# Design review: an antibody Fv against a Muribaculum DUF3791 protein

The target is a DUF3791 domain-containing protein from Muribaculum, and the sequence may cover only one domain of it.

Target sequence: MNTKLKKIGELLNICRKNRGLTQEEVGSMIGVQKAMVSKVENGLCVNFDTISRIAAALEVEPMVELKPVKKADKNIIDYVMTAIIEFAKRHRLTIKEASNYLNRFKGIDFLMEFYDVEHTLSFNDCVDDLTVVCQNNGGEIR

Starting Fv, numbered sequentially along each of VH and VL: VH: EVQLVESGGGLVQPGGSLRLSCAASEFDPDDDLMSWVRQAPGKGLEWVSVIMGSDITIYADSVKGRFTISRDNSKNTLYLQMNSLRAEDTGVYYCARSKRRTFYYWGQGTLVTVSS VL: DIQMTQSPSSLSASVGDRVTITCQASQDFHHRLNWYQQKPGKAPKLLIFDVSNLHTGVPSRFSASGSGTDFTFTISSLQPEDIATYYCHQSHLLKSTFGQGTRLEIK

Structure prediction before any mutation:
């Protein structure tokens, strides 16, 4: 489930309740059933047209911010691969062992989320951050 | 403007527990880290813990295993569960939010006193 | 971990004086060093971020510079309202650390 869809759904729920409307009433305004409004509010609808129509019925406009996605960005992929290699080197692991460890203990998630800061650091500093992240999230490598 | 308000401080005996809360007055989508920073009486600032967007948590060595940071995004609230409290945990606890790891919003703090 | 050694620990100066505070890191890092002001009984307040950038609303008499392991914070002409404790802060690593603080008083 996409956390951004869940967040948008929660905001639409708040907007609907602030206007004193039921899910059924909102559904009637845009020609959908209550169940569809419920799916949108719970983040279970990926159709942006439906999300926008509900928002318009509630007299709001969704604010959408685009960030570089993790897939397809060669620079981020190359950076993550190099960070895995440097982590393996520091901790005397194979590349496969380091990759599995970093993936399991939130290291890869951290690199993807904080690329804008981490890629400006030396790899020694990046590996320090990765070691701390993993330690605090179930990893035992120090 | 984001305002941060801490609560839950008080007097507690060694070995006791407290739960601190930090309520934000508004959502700021540019915030990247939510942190606790403490200050012992007459001493300097000490970073305690941070929580990130993917609920990745980091602790200072002095509190690791005893303190748990958490948050409820629907309420814009940050928590710090403090267990096995020691006298050296005494101090003012600040809630802070950062952009690119710089603390630009601070609460006014809540006092925790750990003494017999 | 990066240790931050701040000096002096306390300083007394006259209104109009130039005041300099130094901060030394235990290892070389890029540019995520910040300076905070804390007045008695109050929360810290951001003055300078990323070595030398003034935060919005901070008077131009405050400045900072540095690189590598050595960083300097300067008040060009001390004012009475500048009485506070000043902290450097490295946020280069996730386990961020503060200097010990410099208590500034006016003679």
């Amino acid at each position: 489930m996409n956390t951004k869809l869940k967040k948008i759904g929660e905001l639409l729920n708040i907007c609907r309740k602030n206007r004193g409307l039921t899910q059924e009433e909102v559904g009637s305004m845009i020609g959908v059933q209550k169940a569809m409004v419920s799916k949108v509010e719970n983040g279970l609808c990926v159709n942006f047209d439906t999300i926008s129509r509900i928002a318009a019925a509630l007299e709001v406009e969704p604010m959408v911010e685009l960030k570089p996605v993790k897939k397809a960005d060669k620079n981020i992929i190359d950076y993550v691969m190099t960070a895995i290699i440097e982590f393996a080197k520091r901790h005397r692991l194979t590349i496969k062992e380091a990759s599995n460890y970093l993936n399991r203990f939130k290291g890869i998630d951290f690199l993807m989320e904080f690329y804008d800061v981490e890629h400006t650091l030396s790899f020694n500093d990046c590996v320090d951050d990765l070691t701390v992240v993993c330690q605090n999230n179930g990893g035992e490598i120090r | 403007e984001v305002q941060l308000v801490e609560s839950g401080g008080g007097l507690v005996q060694p070995g006791g527990s407290l739960r601190l809360s930090c309520a934000a007055s508004e959502f700021d989508p540019d915030d990247d880290l939510m942190s606790w920073v403490r200050q012992a009486p007459g001493k300097g600032l000490e970073w305690v813990s941070v929580i990130m967007g993917s609920d990745i948590t980091i602790y200072a060595d002095s509190v690791k295993g005893r303190f748990t940071i958490s948050r409820d995004n629907s309420k814009n609230t940050l928590y710090l569960q403090m267990n096995s409290l020691r006298a050296e945990d005494t101090g003012v606890y600040y809630c802070a939010r950062s952009k690119r790891r710089t603390f630009y919003y601070w609460g006014q703090g809540t006092l925790v006193t750990v003494s017999s | 971990d990066i240790q931050m050694t701040q000096s002096p620990s306390s300083l007394s100066a006259s209104v109009g004086d130039r005041v300099t505070i130094t901060c030394q890191a235990s290892q070389d890092f890029h540019h995520r060093l910040n300076w905070y002001q804390q007045k008695p009984g109050k929360a810290p307040k951001l003055l300078i971020f990323d070595v030398s950038n003034l935060h919005t609303g901070v008077p131009s008499r405050f400045s900072a510079s540095g690189s590598g392991t050595d960083f300097t914070f300067t008040i060009s002409s001390l004012q009475p309202e500048d009485i506070a404790t000043y902290y450097c802060h490295q946020s280069h690593l996730l386990k961020s650390t503060f200097g010990q603080g410099t208590r500034l008083e006016i003679k």

All structures and binding outcomes here come from computation, and none has been measured.

## 1. VH Ile56His and VH Arg101Ile

The first mutant puts a polar ring in place of a hydrophobic side chain in CDR-H2 and removes a positive charge from CDR-H3. The model cannot place the starting Fv reliably on the target, so neither original residue has an assignable partner.

The mutant ranks worse, and the starting design remains the current lead. The mutant's placement is also uncertain, leaving no contacts to explain the drop or to separate the two mutations.

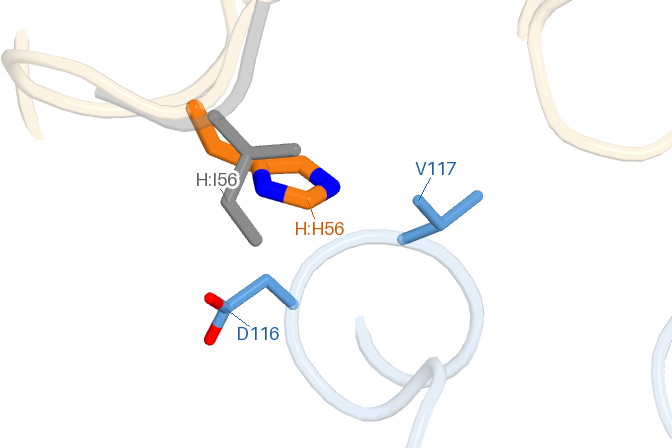
VH Ile56His is shown near target Asp116 and Val117, with the old binder laid onto the new pose, the old side chain in gray, the new one in orange and target residues in blue. In every panel, a dashed line is a polar contact in that particular model; the text goes by what most predictions agree on, which may be fewer bonds.

## 2. VH Gly53Lys

This mutation gives a CDR-H2 glycine a long, positively charged side chain. With the starting pose unresolved, the glycine has no known contacts.

The mutant ranks better and becomes the current lead, carrying VH Lys53 forward. The Fv now takes a defined position, in which VH Lys53 forms a backbone hydrogen bond with the target's Glu113. No salt bridge appears, so direct charge pairing is not an evident cause. Replacing glycine may steady the loop, and a positive charge may suit this acidic helical surface more generally.

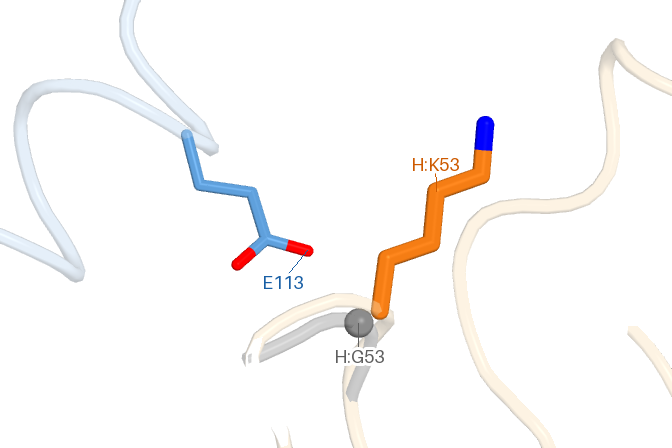
VH Gly53Lys is shown with target Glu113.

## 3. VH Leu33Ile and VL Gln27Arg

VH Leu33, in CDR-H1, rests against the target's Phe114 and is exchanged for its isomer. VL Gln27, in CDR-L1, only grazes the target's Asp125 and becomes arginine.

The ranking is essentially unchanged, and neither mutation is kept. VH Ile33 still meets Phe114, while VL Arg27 forms a salt bridge with Asp125. VH Arg100 also pairs with the target's Asp116, and Phe114 trades contact with VH Asp32 for contact with VH Arg101. The added ion pairs bring no net gain, perhaps because surface charges are already well satisfied by water.

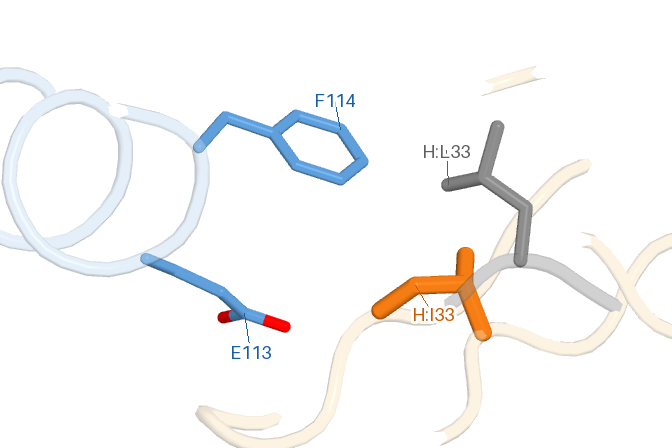
VH Leu33Ile is shown with target Glu113 and Phe114.

## 4. VH Ser54Tyr and VL Arg32Gln

VH Ser54 hydrogen bonds to the target's Glu113 through both backbone and side-chain interactions. VL Arg32, in CDR-L1, lies against the target's Val117 and hydrogen bonds to Thr120. The mutant makes the first much bulkier and the second shorter and neutral.

By the model, this mutant is far less likely to bind, and the current lead stands. The Fv no longer has a reliable position on the target. Tyrosine may disturb the close approach to Glu113, and glutamine may lack the reach and charge of arginine, but this pair cannot show which matters more.

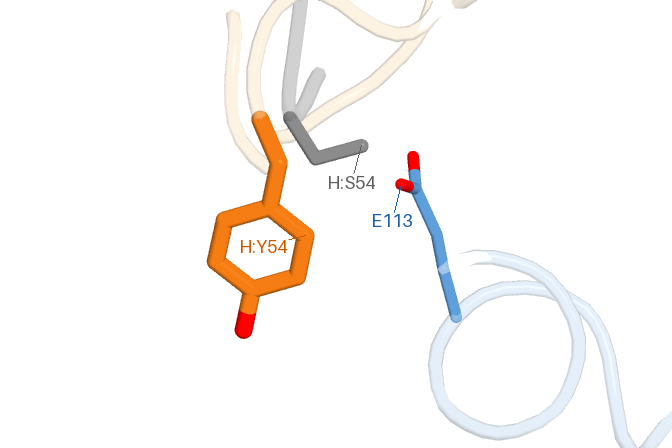
VH Ser54Tyr is shown with target Glu113, with the mutant laid onto the earlier design's pose.

## 5. VH Ile58Asn and VL Lys95Leu

VH Ile58, in CDR-H2, covers the target's Val132, Val133 and Asn136, and VL Lys95, in CDR-L3, also leans on Val132. One mutation turns a hydrophobic residue polar, while the other turns a charged residue hydrophobic.

The pair ranks far worse and is dropped. Again the model cannot settle on a pose. Asparagine is probably a poor cover for two valines, and losing the lysine removes a positive charge facing an acidic target. Either or both could be responsible.

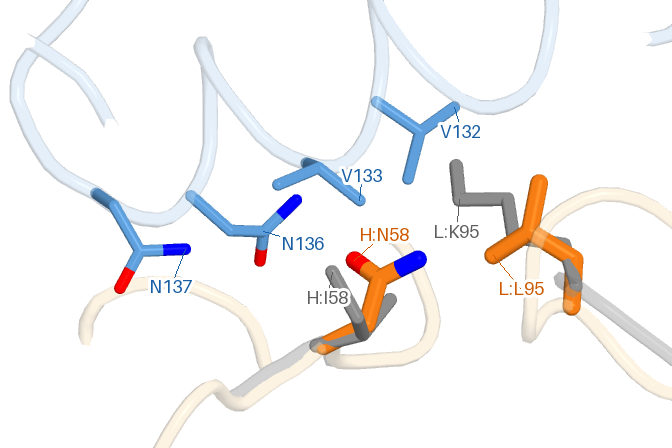
VH Ile58Asn and VL Lys95Leu are shown with target Val132, Val133, Asn136 and Asn137, with the mutant laid onto the earlier design's pose.

## 6. VL His30Leu and VL Leu94Val

VL His30, in CDR-L1, makes only a glancing contact with the target's Thr120. VL Leu94, in CDR-L3, sits against the target's Phe110 and forms a backbone hydrogen bond with Asp129. They become leucine and valine, respectively.

The model rates this mutant more likely to bind, and both mutations enter the current lead. VL Leu30 has no consistent partner. VL Val94 preserves the leucine's interactions and also nestles against Asp129 and Val132. Elsewhere, VH Met52 and VH Lys53 settle against the target's Glu113, while VL Arg32 loses its hydrogen bond to Thr120. The shorter valine may let CDR-L3 seat more closely, although its effect is not separated from that of VL Leu30.

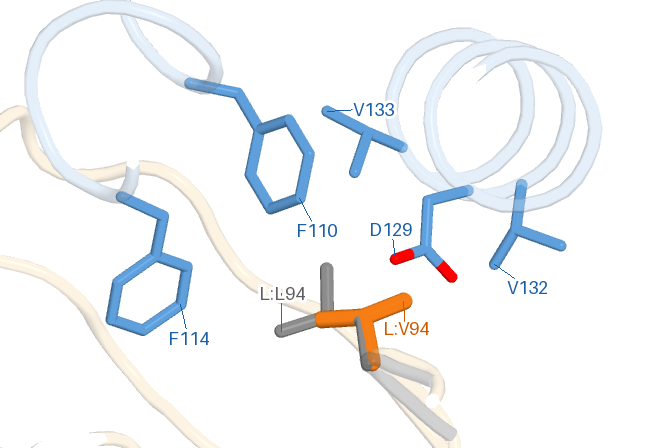
VL Leu94Val is shown with target Phe110, Phe114, Asp129, Val132 and Val133, with the old binder laid onto the new pose.

## 7. VH Ser54Tyr and VH Asp55His

Tyrosine again replaces the serine that hydrogen bonds to the target's Glu113. Its neighbor VH Asp55, which just brushes the target's Asn137, becomes histidine.

This combination ranks worse and is not adopted. Both new residues form backbone hydrogen bonds with Lys106, in a target loop, and VH Tyr54 lies against the target's Asp109. The bonds from position 54 to Glu113 disappear, suggesting that the tip of CDR-H2 shifts. Neither mutation can be blamed alone, though tyrosine here is evidently compatible with a defined pose.

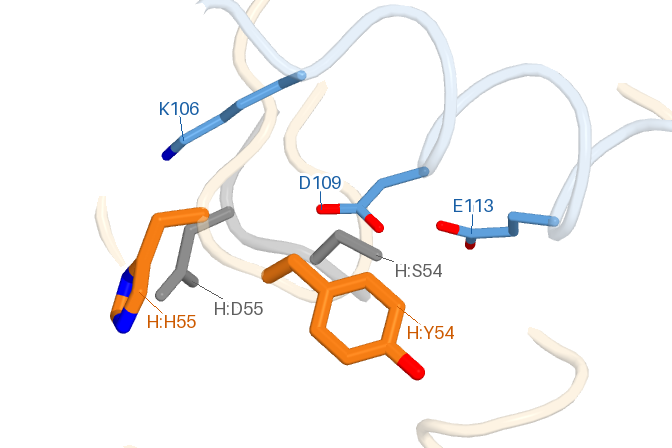
VH Ser54Tyr and VH Asp55His are shown with target Lys106, Asp109 and Glu113.

## 8. VH Ser54Leu

This time VH Ser54 changes alone, giving up the hydroxyl that bonds to the target's Glu113 for a medium-sized hydrophobic side chain.

The mutant ranks about level with the current lead, so serine stays. VH Leu54 loses the bonds to Glu113 but contacts the target's Asp109 and forms a backbone hydrogen bond with Lys106. VH Lys53 meanwhile switches from a backbone bond to a salt bridge with Glu113. The serine's hydrogen bonds therefore seem replaceable when other interactions compensate.

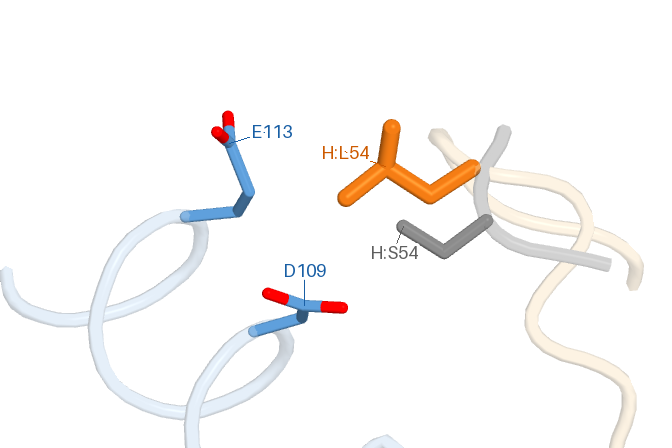
VH Ser54Leu is shown with target Asp109 and Glu113.

## 9. VH Ile56Val and VH Thr57Ile

VH Ile56 fits against the target's Lys106, Asp109 and Phe110, and is shortened by one carbon. VH Thr57, which forms a backbone hydrogen bond with the target's Asn137, becomes the more hydrophobic isoleucine.

Together the mutations rank better, and the current lead takes on both. VH Val56 touches the same residues and VH Ile57 retains the backbone bond, so the contacts do not explain the gain. Both new residues are beta-branched, like the old ones, and may refine the fit while preserving the local backbone shape.

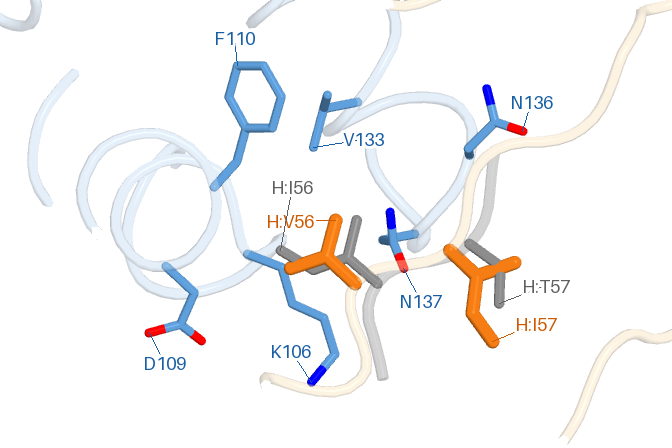
VH Ile56Val and VH Thr57Ile are shown with target Lys106, Asp109, Phe110, Val133, Asn136 and Asn137.

## 10. VH Ser54Gly

In the current lead, VH Ser54 touches the target's Asp109 as well as hydrogen bonding to Glu113. This mutation removes its side chain altogether.

The result ranks far worse, and serine is retained. VH Gly54 makes only a backbone hydrogen bond with the target's Lys106. Nearby, VH Met52 loses contact with Glu113 and VH Val56 with Phe110. Since leucine was tolerated in the previous lead, the missing hydroxyl is unlikely to be the whole cause. Glycine offers nothing against Asp109 and probably loosens the loop too.

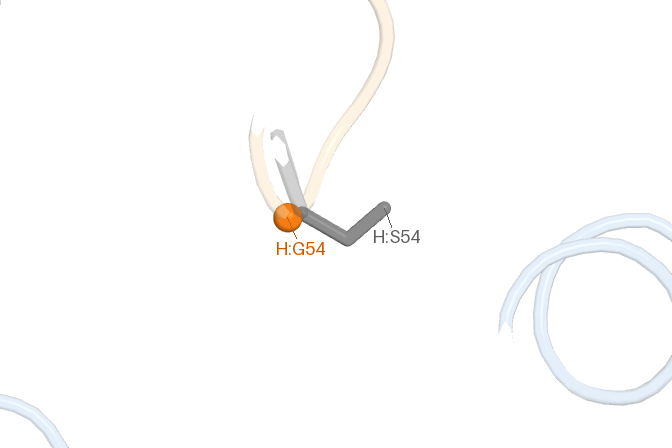
VH Ser54Gly is shown with the old binder laid onto the new pose and no target residue close enough to draw.

## 11. VH Leu33Ala and VH Arg101Lys

Both original residues contact the target's Phe114. VH Arg101 also lies along Val117 and forms salt bridges with Glu118 and Asp129. The mutant trims the leucine to alanine and swaps the arginine for lysine, preserving its charge.

Binding becomes less likely by the model, so the current lead is unchanged. VH Lys101 keeps the salt bridges and the Val117 contact, but neither it nor VH Ala33 holds on to Phe114. VH Asp32 touches that ring instead, probably a poor substitute. Reduced cover of Phe114 is a plausible cause, and both mutations contribute to that loss of cover.

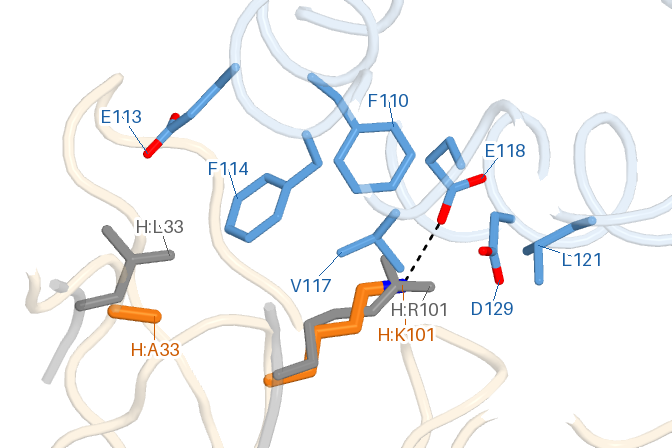
VH Arg101Lys and VH Leu33Ala are shown with target Phe110, Glu113, Phe114, Val117, Glu118, Leu121 and Asp129.

## 12. VH Arg100Leu and VL Leu93Arg

VH Arg100, in CDR-H3, lies across the target's Asp116 and Val117, while VL Leu93, in CDR-L3, rests against Asp125 and Asp129. The two positions exchange residue types.

The exchange ranks worse and is set aside. VH Leu100 makes only faint contact with the target's Phe114. VL Arg93 looks well connected, touching Leu121 and Asp125, hydrogen bonding to the Asp125 backbone and forming salt bridges with both aspartates. However, VH Arg101 loses its contact with Val117 and its bridge to Asp129, and VL Gln27 loses a hydrogen bond to Asp125. The new interactions may simply displace useful ones.

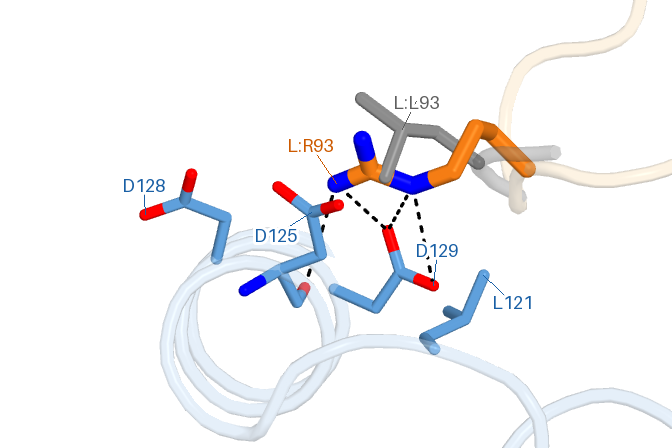
VL Leu93Arg is shown with target Leu121, Asp125, Asp128 and Asp129.

## 13. VL Leu93Arg

Here the leucine beside the target's Asp125 and Asp129 becomes arginine, with VH Arg100 left in place.

This mutant also ranks worse, and leucine stays. VL Arg93 makes the same contacts as before, and VH Arg101 again loses its bridge to Asp129. Both VL Gln27 and VL His92 give up hydrogen bonds to Asp125. The new arginine probably competes for carboxylates that already have partners. It is enough to lower the ranking by itself, which leaves the cost of VH Arg100Leu uncertain.

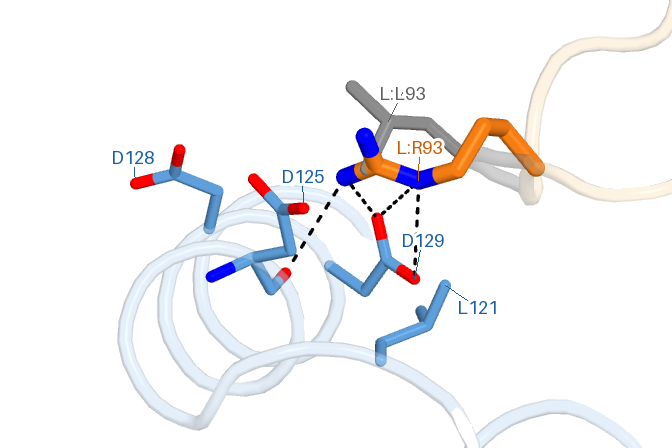
VL Leu93Arg, as a single mutation, is shown with target Leu121, Asp125, Asp128 and Asp129.

## 14. VH Arg101Ser

VH Arg101 spans the target's Phe114 and Val117 and pairs with Glu118 and Asp129. Serine is both short and uncharged.

The model finds this mutant far less likely to bind, and the current lead holds. VH Ser101 hardly reaches Phe114, and the Val117 contact and salt bridges vanish. A new contact between VL Leu30 and the target's Thr120 does not make up for them. The arginine appears important, though this mutation removes its bulk and charge at once.

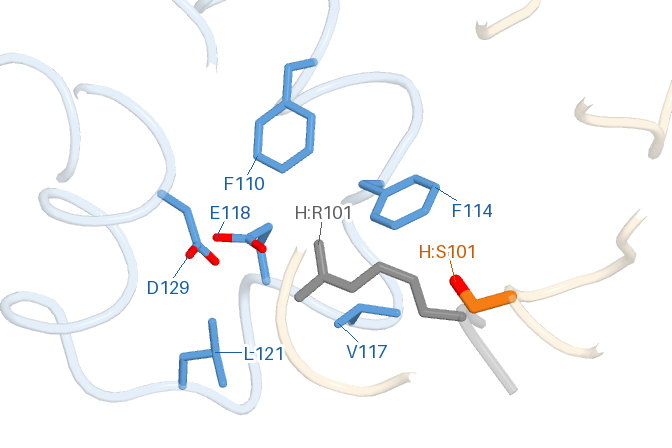
VH Arg101Ser is shown with target Phe110, Phe114, Val117, Glu118, Leu121 and Asp129.

## 15. VH Arg101Trp

The same arginine, with its contacts to the target's Phe114, Val117, Glu118 and Asp129, now gives way to a large, neutral aromatic residue.

Tryptophan ranks far worse as well and is not kept. VH Trp101 lies against Phe114 but misses Val117 and cannot form the salt bridges. Bulk alone therefore seems insufficient. Taken with serine and lysine, the result suggests that this site favors a long, flexible side chain with a positive tip.

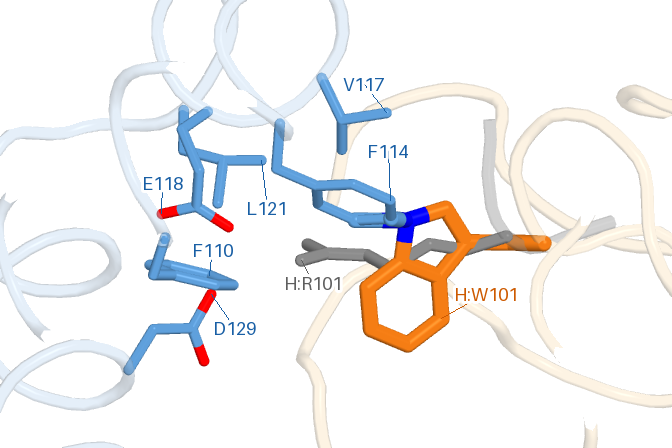
VH Arg101Trp is shown with target Phe110, Phe114, Val117, Glu118, Leu121 and Asp129.

## The final design

The best design is mutant 9, which carries VH Gly53Lys, VH Ile56Val, VH Thr57Ile, VL His30Leu and VL Leu94Val. It ranks far better than the starting Fv, and its predicted interface is moderately confident.

Final sequence: VH: EVQLVESGGGLVQPGGSLRLSCAASEFDPDDDLMSWVRQAPGKGLEWVSVIMKSDVIIYADSVKGRFTISRDNSKNTLYLQMNSLRAEDTGVYYCARSKRRTFYYWGQGTLVTVSS VL: DIQMTQSPSSLSASVGDRVTITCQASQDFLHRLNWYQQKPGKAPKLLIFDVSNLHTGVPSRFSASGSGTDFTFTISSLQPEDIATYYCHQSHLVKSTFGQGTRLEIK

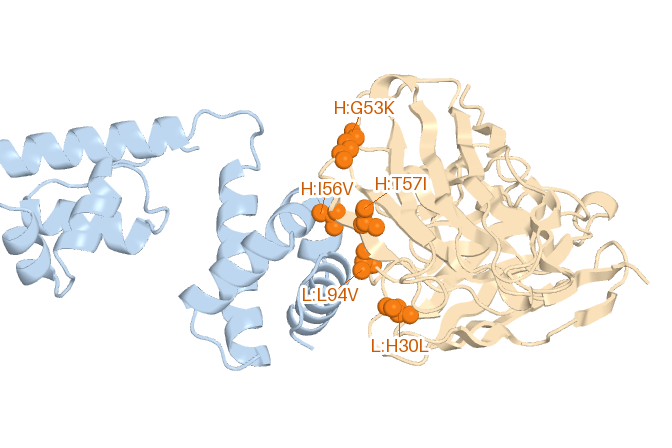
The final complex is shown with the target in pale blue, the binder in pale orange and the side chains that differ from the start as orange spheres.

## What this target wants from a binder

The predictions favor covering the hydrophobic residues of this mostly helical surface while pairing selectively with its acidic ones. The clearest preference is for arginine at VH 101, which meets the target's Phe114 and Val117 and bridges to Glu118 and Asp129. VH Leu33 and VH Met52 add cover over Phe114, while VH Arg100 and VL Arg32 flank Val117.

In CDR-H2, the model prefers lysine to glycine at VH 53, and serine or leucine at VH 54, near the target's Asp109 and Glu113. Compact hydrophobic side chains suit the contacts with Phe110, at VH 56 and VL 94, and with Val133, at VH 58, though these were only changed in pairs. VH Ile57 and VH Tyr59 add backbone hydrogen bonds with the target's Asn137 and Asn136, and VL Lys95 rests on Val132.

The predictions argue against glycine at VH 54, neutral replacements at VH 101 and uncovering the target's Phe114. They also favor leucine over arginine at VL 93, leaving the target's Asp125 to VL Gln27 and VL His92, and Asp129 to VH Arg101. On this acidic surface, an extra salt bridge is not a predicted gain in itself, especially when it takes another residue's partner.